# A nanobody against a Nostoc JAB domain-containing protein

An exposed β-strand edge, a patch of nonpolar side chains and an acidic C-terminal tail each make different demands on a binding partner. All lay within one site on the JAB domain-containing protein from Nostoc, so a 120-residue nanobody had to accommodate backbone hydrogen bonding, shape and charge together. Every structure and every effect on binding described here came from computation, and none from experiment.

Target sequence: MNLVNYIIAATDELPPITAQLYEYIFAANGVFIRAKRSFMEAMWPIGECEIRGLAEVEAYLRWEGEQIPFSFLNQMLVDAQSTHNEVLWYLWQETDWLMSKPEQLASPHSVTPVYHSLVNTDYEKALVEVHSHGDMRPFFSSQDNADEQGFRIYAVLGCVRSRPAISVRIGLAGYFCPIPAYMVFADFNNDLIEDTYEH

Starting nanobody: QVQLQESGGGLVQAGGSLRLSCAASGSISSINDMGWYRQAPGKQRELVAHSLKSGINVYADSVKGRFTISRDNAKNTVYLQMNSLKPEDTAVYYCNAYATDDDGKRGTYWGQGTQVTVSS

Modelled complex:
């Protein structure tokens, strides 16, 4: 059983995902990465290629969960407004969506979860990670790129005391795919929190 | 303002097919994403399928393999091909778009909805 597979799309019917971590797909219309976890499966392009005789494949996101109630985003914003430090949240779905602030070391410009001797079980459950950038714009920094390696949805809240804004992406193995906030958060109110997705 | 107009709903027997269309019109500078949500009586509105700017098509697990989303960007139109329909697919289907109007205002826009009824 391989950690990573490399698949050549000789037909547009790809085999089931069997790699432990992720798979690369070489297709007529590009190089793709794909992975599967609880509640989510995705495949998206990460590079260009044009190879005659290969099939084209179609990017997709399969979402098995419900969207996150917008009230969680409001709660995160209020919490971020109450401190000068960055804040980190994990969100996962059981019957309902649940959110936690893991034990964390935070400053005005960084936040890192504290791992205990065994396992951070909230991290293992998390489908969505959110952190705040205080008064700064909600960009993903190079440190965020380095830290955000797992197959998850990642988000940054910024401008929290002025015109709040959010940036949202899928992350996998150092590859990222921006997505709109309304795909993740139900009833997304762009007047309250601006989605930066178009950039 | 951006306006969305759905068409193609109706009554169909289980196992049948329908094709929904949604055209965007009005004061549009750009359209990023287009797609479909649905709401059955007594249930919350749920995602069905979305075609993202990045080229990713998003599907609810309940419809993958049966429904296919496509776009015609020249016509600002999104389509939903619905095959192998089940009574559980009975709902009002709403077109949804993330777009920028001519004043530069970005936001999510909703259509009026079109009824799909799947009889056993």
């Amino acid at each position: 059983m391989n950690l990573v597979n490399y698949i050549i799309a000789a037909t547009d019917e790809l085999p089931p995902i069997t790699a432990q971590l992720y798979e690369y797909i070489f297709a007529a219309n590009g190089v793709f990465i794909r992975a599967k976890r609880s509640f989510m499966e995705a495949m998206w392009p990460i590079g260009e290629c044009e190879i005659r005789g290969l099939a084209e494949v179609e990017a997709y996101l399969r979402w098995e969960g419900e969207q996150i109630p917008f009230s969680f985003l409001n709660q995160m914003l209020v919490d971020a407004q109450s401190t000068h430090n960055e804040v980190l949240w994990y969100l996962w779905q059981e019957t309902d969506w649940l959110m936690s602030k893991p034990e964390q070391l935070a400053s005005p410009h960084s936040v890192t979860p504290v791992y205990h001797s065994l396992v951070n079980t909230d991290y293992e459950k998390a489908l969505v990670e959110v952190h705040s950038h205080g008064d700064m714009r909600p960009f993903f920094s190079s440190q965020d790129n380095a830290d955000e390696q797992g197959f998850r949805i990642y988000a940054v809240l910024g401008c929290v005391r002025s015109r709040p804004a959010i940036s949202v992406r899928i992350g996998l193995a150092g590859y990222f795919c921006p997505i709109p906030a309304y795909m993740v958060f139900a009833d997304f109110n762009n007047d309250l929190i601006e989605d930066t997705y178009e950039h | 303002q951006v306006q969305l107009q759905e068409s193609g709903g109706g009554l169909v027997q289980a196992g049948g097919s329908l094709r929904l269309s949604c055209a965007a019109s009005g004061s549009i500078s750009s359209i990023n994403d287009m797609g479909w949500y649905r709401q059955a009586p007594g249930k919350q509105r749920e995602l069905v399928a979305h075609s993202l700017k990045s080229g990713i098509n998003v599907y609810a697990d309940s419809v993958k393999g049966r429904f296919t989303i496509s776009r015609d960007n020249a016509k600002n139109t999104v389509y939903l091909q619905m095959n192998s329909l089940k009574p559980e697919d009975t709902a009002v289907y709403y077109c949804n778009a993330y777009a920028t109007d001519d004043d530069g205002k970005r936001g999510t826009y909703w259509g009026q909805g079109t009824q799909v009824t799947v009889s056993s």

Residues are numbered sequentially along each chain, without an antibody numbering scheme. In the starting model, nanobody CDR2 residues 57 and 59 paired with the backbone of target Ala59, Leu61 and Trp63, while CDR1 and CDR3 reached target Tyr182 and the tail. Each step mutated the nanobody and was compared with the parent sequence, the best design up to that point.

## CDR2 and the neighboring loops

In step 1, G55A+Y59H was predicted to bind more weakly than the parent sequence. Nanobody Gly55 had only grazed target Ala59, whereas Tyr59 had made backbone hydrogen bonds to target Leu61 and Trp63. The variant could not be placed reliably on the target, and neither mutation could be singled out.

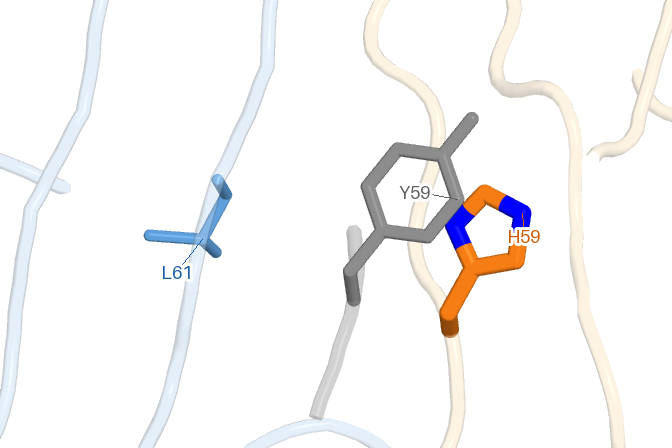
Y59H beside target Leu61, with the old side chain in gray, the new one in orange and the target in blue. These views use one predicted model apiece and draw its polar contacts as dashes; the text follows the consensus of the predictions, so the two can differ.

Step 2, D33M+N96W, ranked lower and also left the binding geometry uncertain. Nanobody Asp33 had hydrogen-bonded to target Tyr182 and Tyr197, and Asn96 had lain at the fringe of Tyr182. Bulkier side chains at both positions may have crowded that ring.

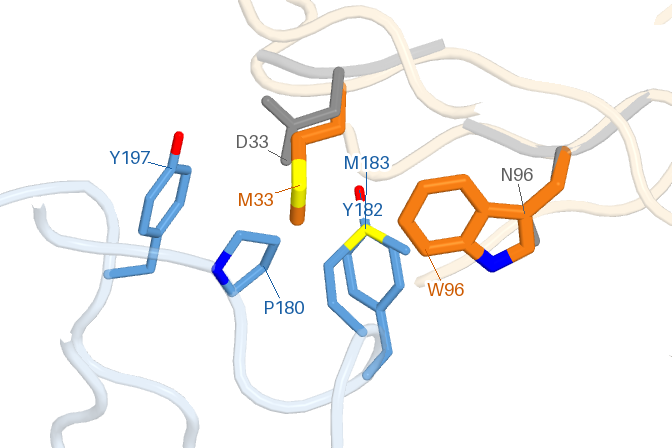
D33M+N96W laid onto the parent's pose, with target Pro180, Tyr182, Met183 and Tyr197.

N57H, in step 3, left predicted binding about unchanged and was not retained. Histidine kept the backbone pairing with target Ala59 and Leu61 but lacked the asparagine's hydrogen bond to target Glu58, suggesting that this bond was dispensable. Elsewhere, new contacts with target His199 accompanied losses that included the salt bridge from nanobody Asp61 to target Arg62.

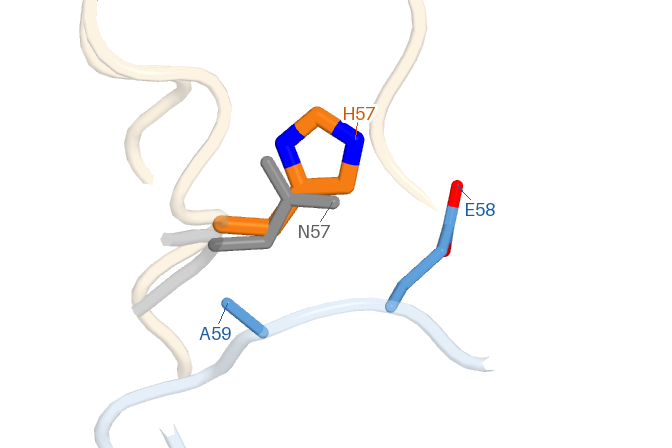
N57H with target Glu58 and Ala59.

L52R+G55L was computed to be unfavorable in step 4, and no dependable complex emerged. Nanobody Leu52 had rested against target Pro180, a nonpolar surface that would offer little to a charged arginine. Leucine at 55 also added bulk and restricted the backbone, so either mutation could have been responsible.

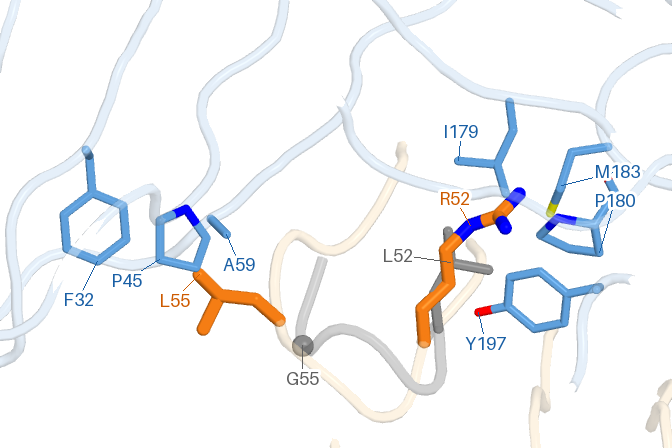
L52R+G55L laid onto the parent's pose, with nearby target residues including Ala59, Ile179 and Pro180.

Step 5 introduced S54D+V58I, which ranked lower. Nanobody Ser54 had just reached target Tyr197, and Val58 had sat against target Leu61 and Met183. The variant's placement was uncertain, leaving added charge near the acidic tail and added volume at 58 as possible causes.

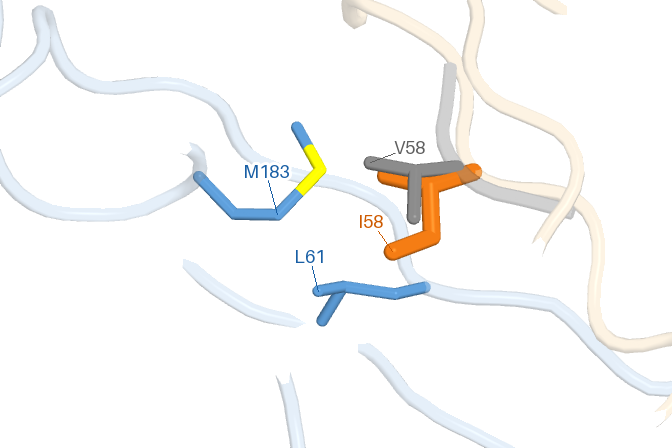
V58I laid onto the parent's pose, with target Leu61 and Met183.

## CDR3 and the acidic tail

The single mutation R106S, in step 6, was predicted to bind more weakly. Nanobody Arg106 had formed salt bridges with target Glu194 and Glu198 and a hydrogen bond to the backbone of target Asp195. Serine has neither the charge nor the reach for that arrangement, which probably explained why the complex could no longer be modelled with confidence.

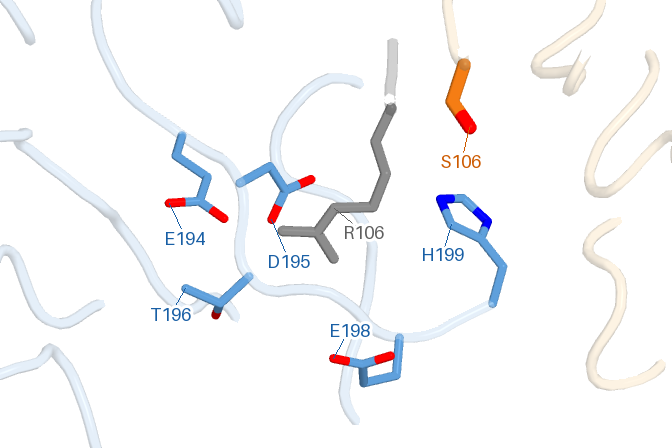
R106S with target tail residues Glu194 to Thr196, Glu198 and His199.

## CDR2 side chains along the strand edge

In step 7, N57L was predicted to bind far more tightly and became the parent sequence. Backbone pairing with target Ala59 and Leu61 persisted, while the hydrogen bond to target Glu58 gave way to nonpolar contact with the same residue. Leucine may have covered the strand edge at a lower desolvation cost than asparagine or histidine, although the contact change was small for so large an effect.

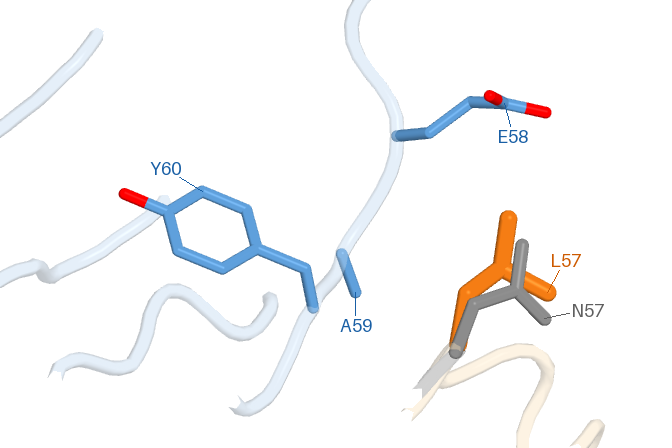
N57L with target Glu58, Ala59 and Tyr60.

L52V, in step 8, ranked far lower and yielded no trustworthy placement. Valine preserved the nonpolar character of nanobody Leu52 but was shorter and branched nearer the backbone. The contact with target Pro180 therefore seemed to depend on reach and shape as well as hydrophobicity.

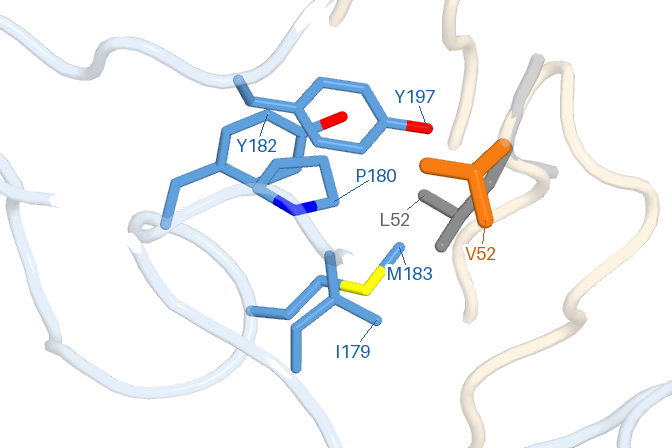
L52V with target Ile179, Pro180, Tyr182, Met183 and Tyr197.

Step 9 tested V58I alone, and it was computed to be unfavorable. Isoleucine met target Leu61 and Met183 just as valine had, so the contacts did not explain the loss. A space already filled by valine would be consistent with both this result and step 5.

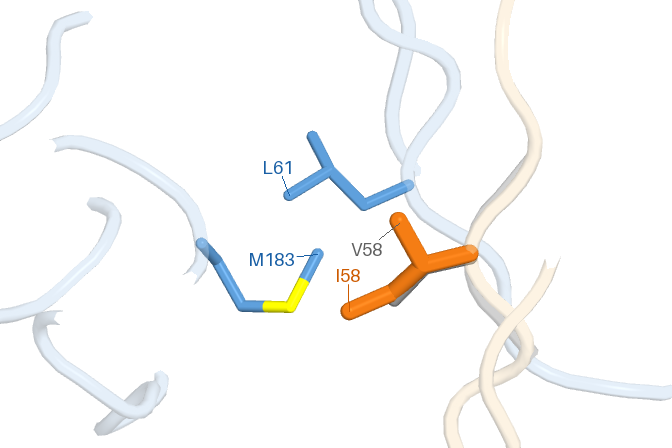
V58I with target Leu61 and Met183.

With K53D+Y59E, step 10 ranked far higher, and both mutations were carried forward. Nanobody Glu59 kept the backbone bonds to target Leu61 and Trp63 and added a salt bridge and side-chain contact with target Arg62. Position 53 stayed peripheral, its slight contact moving from target Tyr197 to His199. Nanobody Asp33 also gained a hydrogen bond to target His199, and Leu52 reached target Met183. The new charge pair was a plausible contributor, but its share was not isolated.

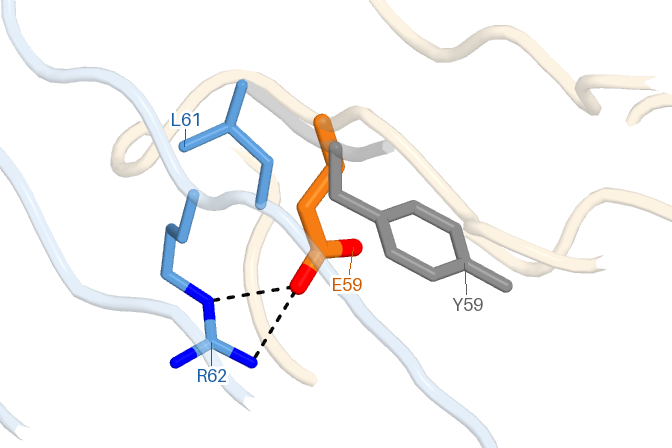
Y59E with target Leu61 and Arg62.

N32L+L57N+D102L, in step 11, was predicted to bind far more weakly. Nanobody Leu32 touched target His199 as asparagine had, and position 102 made no lasting target contact in either form. Asn57 recovered its hydrogen bond to target Glu58, but in view of step 7 this reversion was the likeliest source of the loss.

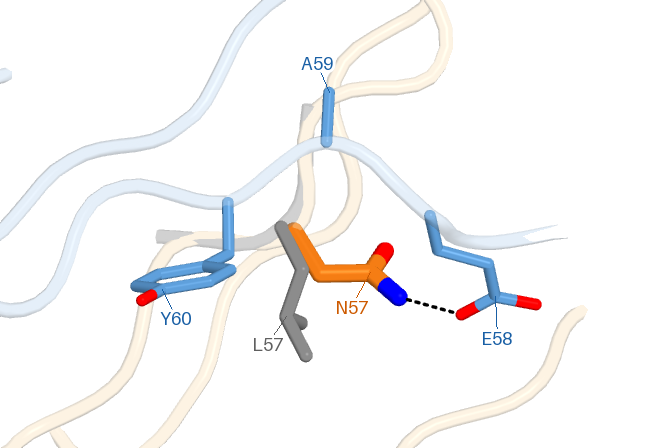
L57N with target Glu58, Ala59 and Tyr60.

Step 12, G55P+V58S, was computed to be strongly unfavorable, and the variant's position on the target was unresolved. Nanobody Gly55 had only skimmed target Glu58 and Ala59, but proline could have distorted the CDR2 turn. Serine at 58 would also have provided less nonpolar surface for target Leu61 and Met183.

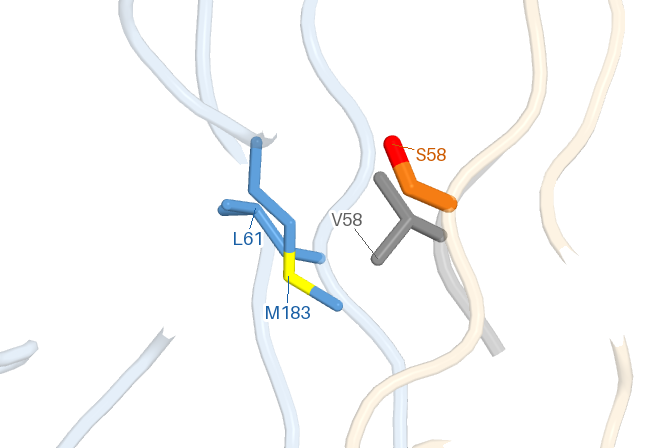
V58S with target Leu61 and Met183.

## The loops around the aromatic residues and the strand

In step 13, N32V+D33A+I56L was predicted to bind more tightly and became the parent sequence. Nanobody residue 32 shifted its contact from target His199 to Tyr197. Ala33 stayed against target Tyr182 without the aspartate's hydrogen bonds to Tyr182 and His199, and Leu56 met target Ala59 and Tyr60 as isoleucine had. Nanobody Asp53 gained a hydrogen bond to target Tyr197 and, with Ser54, settled against His199, which nanobody Tyr98 no longer touched. Small nonpolar CDR1 residues may have suited the tyrosine rings, though no mutation could be credited individually.

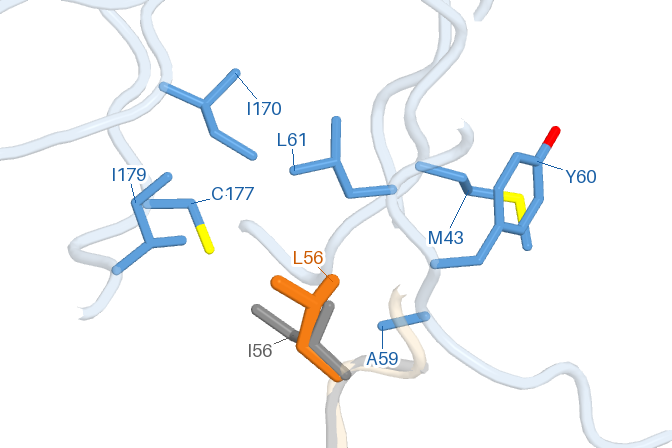
I56L with surrounding target residues including Ala59, Tyr60 and Cys177.

V32L+E59Y+Y98L ranked lower in step 14. Nanobody Leu32 still touched target Tyr197, but Tyr59 retained only the backbone pairing, without the salt bridge to target Arg62. Leu98 stayed against target Pro180 and Tyr182 and reached Tyr197, yet lacked the tyrosine's hydrogen bonds to target Asn190 and Asp195. The salt bridge from nanobody Lys105 to target Asp191 also disappeared. These polar losses may have outweighed new framework contacts with target Tyr182 and Met183.

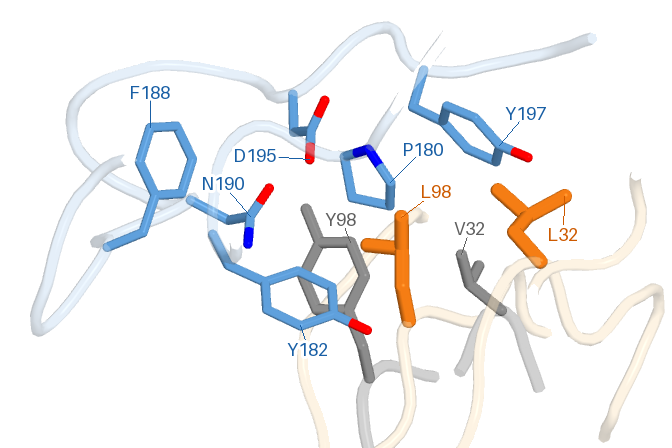
Y98L and V32L with target residues including Tyr182, Asn190, Asp195 and Tyr197.

Step 15, S54Q+G107Q, was computed to be unfavorable. Nanobody Gln54 remained against target His199 and added a hydrogen bond to the backbone of target Glu198, while position 107 still only brushed target Asn190. However, hydrogen bonds from nanobody Asp53 to target Tyr197 and from Arg106 to the target Asp195 backbone were lost, suggesting that the tail had been disturbed.

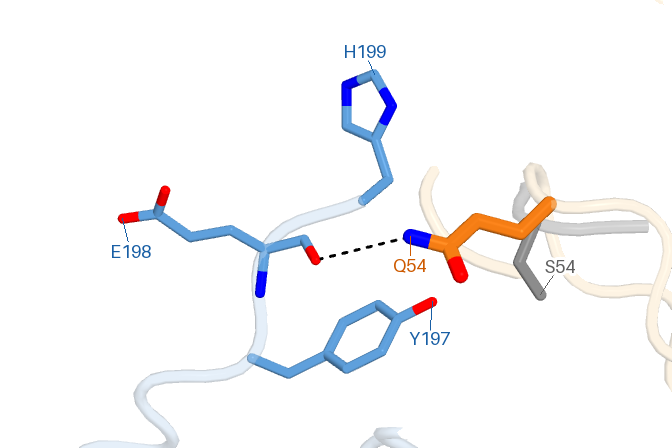
S54Q with target Tyr197, Glu198 and His199.

L56Y+G107E was predicted to bind far more weakly in step 16. Nanobody Tyr56 kept contact with target Ala59 and reached Trp44, Pro45 and Cys177, but left Tyr60. Glu107 placed a negative charge near target Asp191. Contacts from nanobody His50 to target Met183 and from Asp53 to target Tyr197 were also lost. Displacement by the larger ring, charge repulsion or both could have accounted for the result.

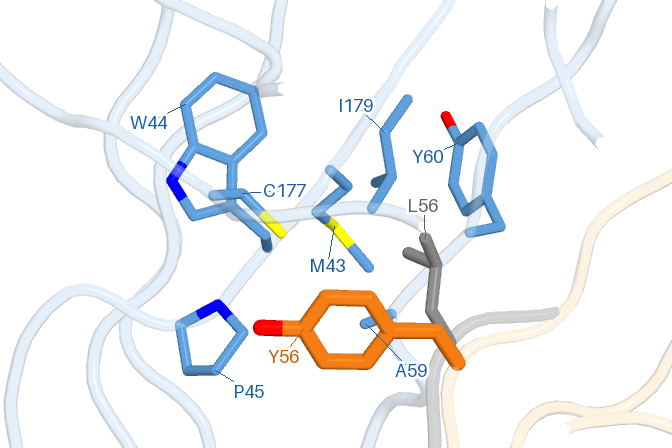
L56Y with target residues including Trp44, Pro45, Ala59, Tyr60 and Cys177.

In step 17, D53E+G55E+L57N ranked lower. Nanobody Glu53 stayed against target His199 but lost the hydrogen bond to Tyr197, and Glu55 made only marginal contact with target Ala59. Asn57 again hydrogen-bonded to target Glu58. Although the mutations were not separated, the outcome agreed with the earlier preference for leucine at 57.

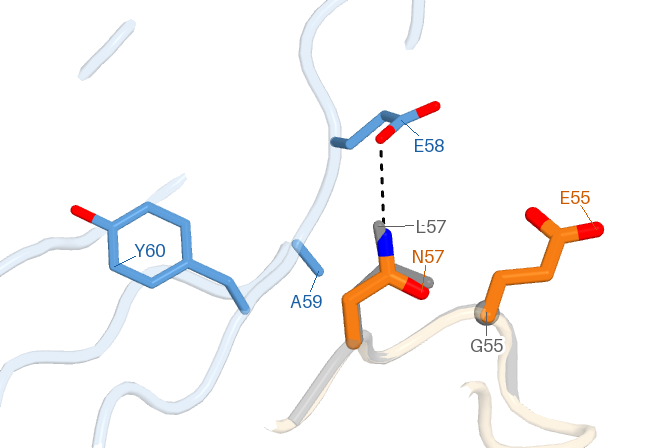
L57N and G55E with target Glu58, Ala59 and Tyr60.

## The complete interface

The best design was the one from step 13, carrying N32V+D33A+K53D+I56L+N57L+Y59E. It was predicted to bind far more tightly than the starting nanobody, and its interface was modelled with confidence.

Final nanobody: QVQLQESGGGLVQAGGSLRLSCAASGSISSIVAMGWYRQAPGKQRELVAHSLDSGLLVEADSVKGRFTISRDNAKNTVYLQMNSLKPEDTAVYYCNAYATDDDGKRGTYWGQGTQVTVSS

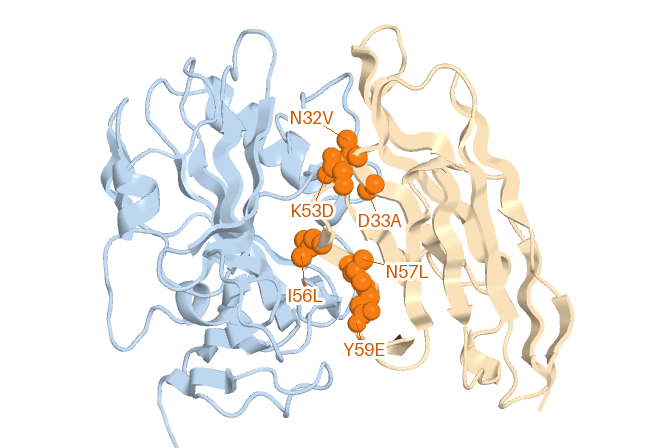
The final complex, with the target in pale blue, the nanobody in pale orange and the side chains that differ from the start as orange spheres.

Along the strand edge, the predictions favored a binder that paired with the backbone of target Ala59, Leu61 and Trp63 and carried fitted aliphatic side chains. Single mutations supported nanobody Leu57 over asparagine, Leu52 over valine against target Pro180, and Val58 over isoleucine against target Leu61 and Met183. They also supported Arg106 for the acidic tail.

Evidence from combined mutations favored nanobody Glu59 opposite target Arg62, Leu56 against target Ala59 and Tyr60, and small nonpolar residues at 32 and 33 beside target Tyr197 and Tyr182. It also favored Asp53 hydrogen-bonded to target Tyr197, and Tyr98, which bridged the nonpolar patch and target Asn190 and Asp195.

With the same caveat that they were never tested alone, the predictions argued against replacing nanobody Gly55, placing a bulky ring at 56 or bringing an acid at 107 near target Asp191. An added hydrogen bond was not in itself a reason to prefer a side chain, since the top-ranked design did without those of nanobody Asn57 and Asp33.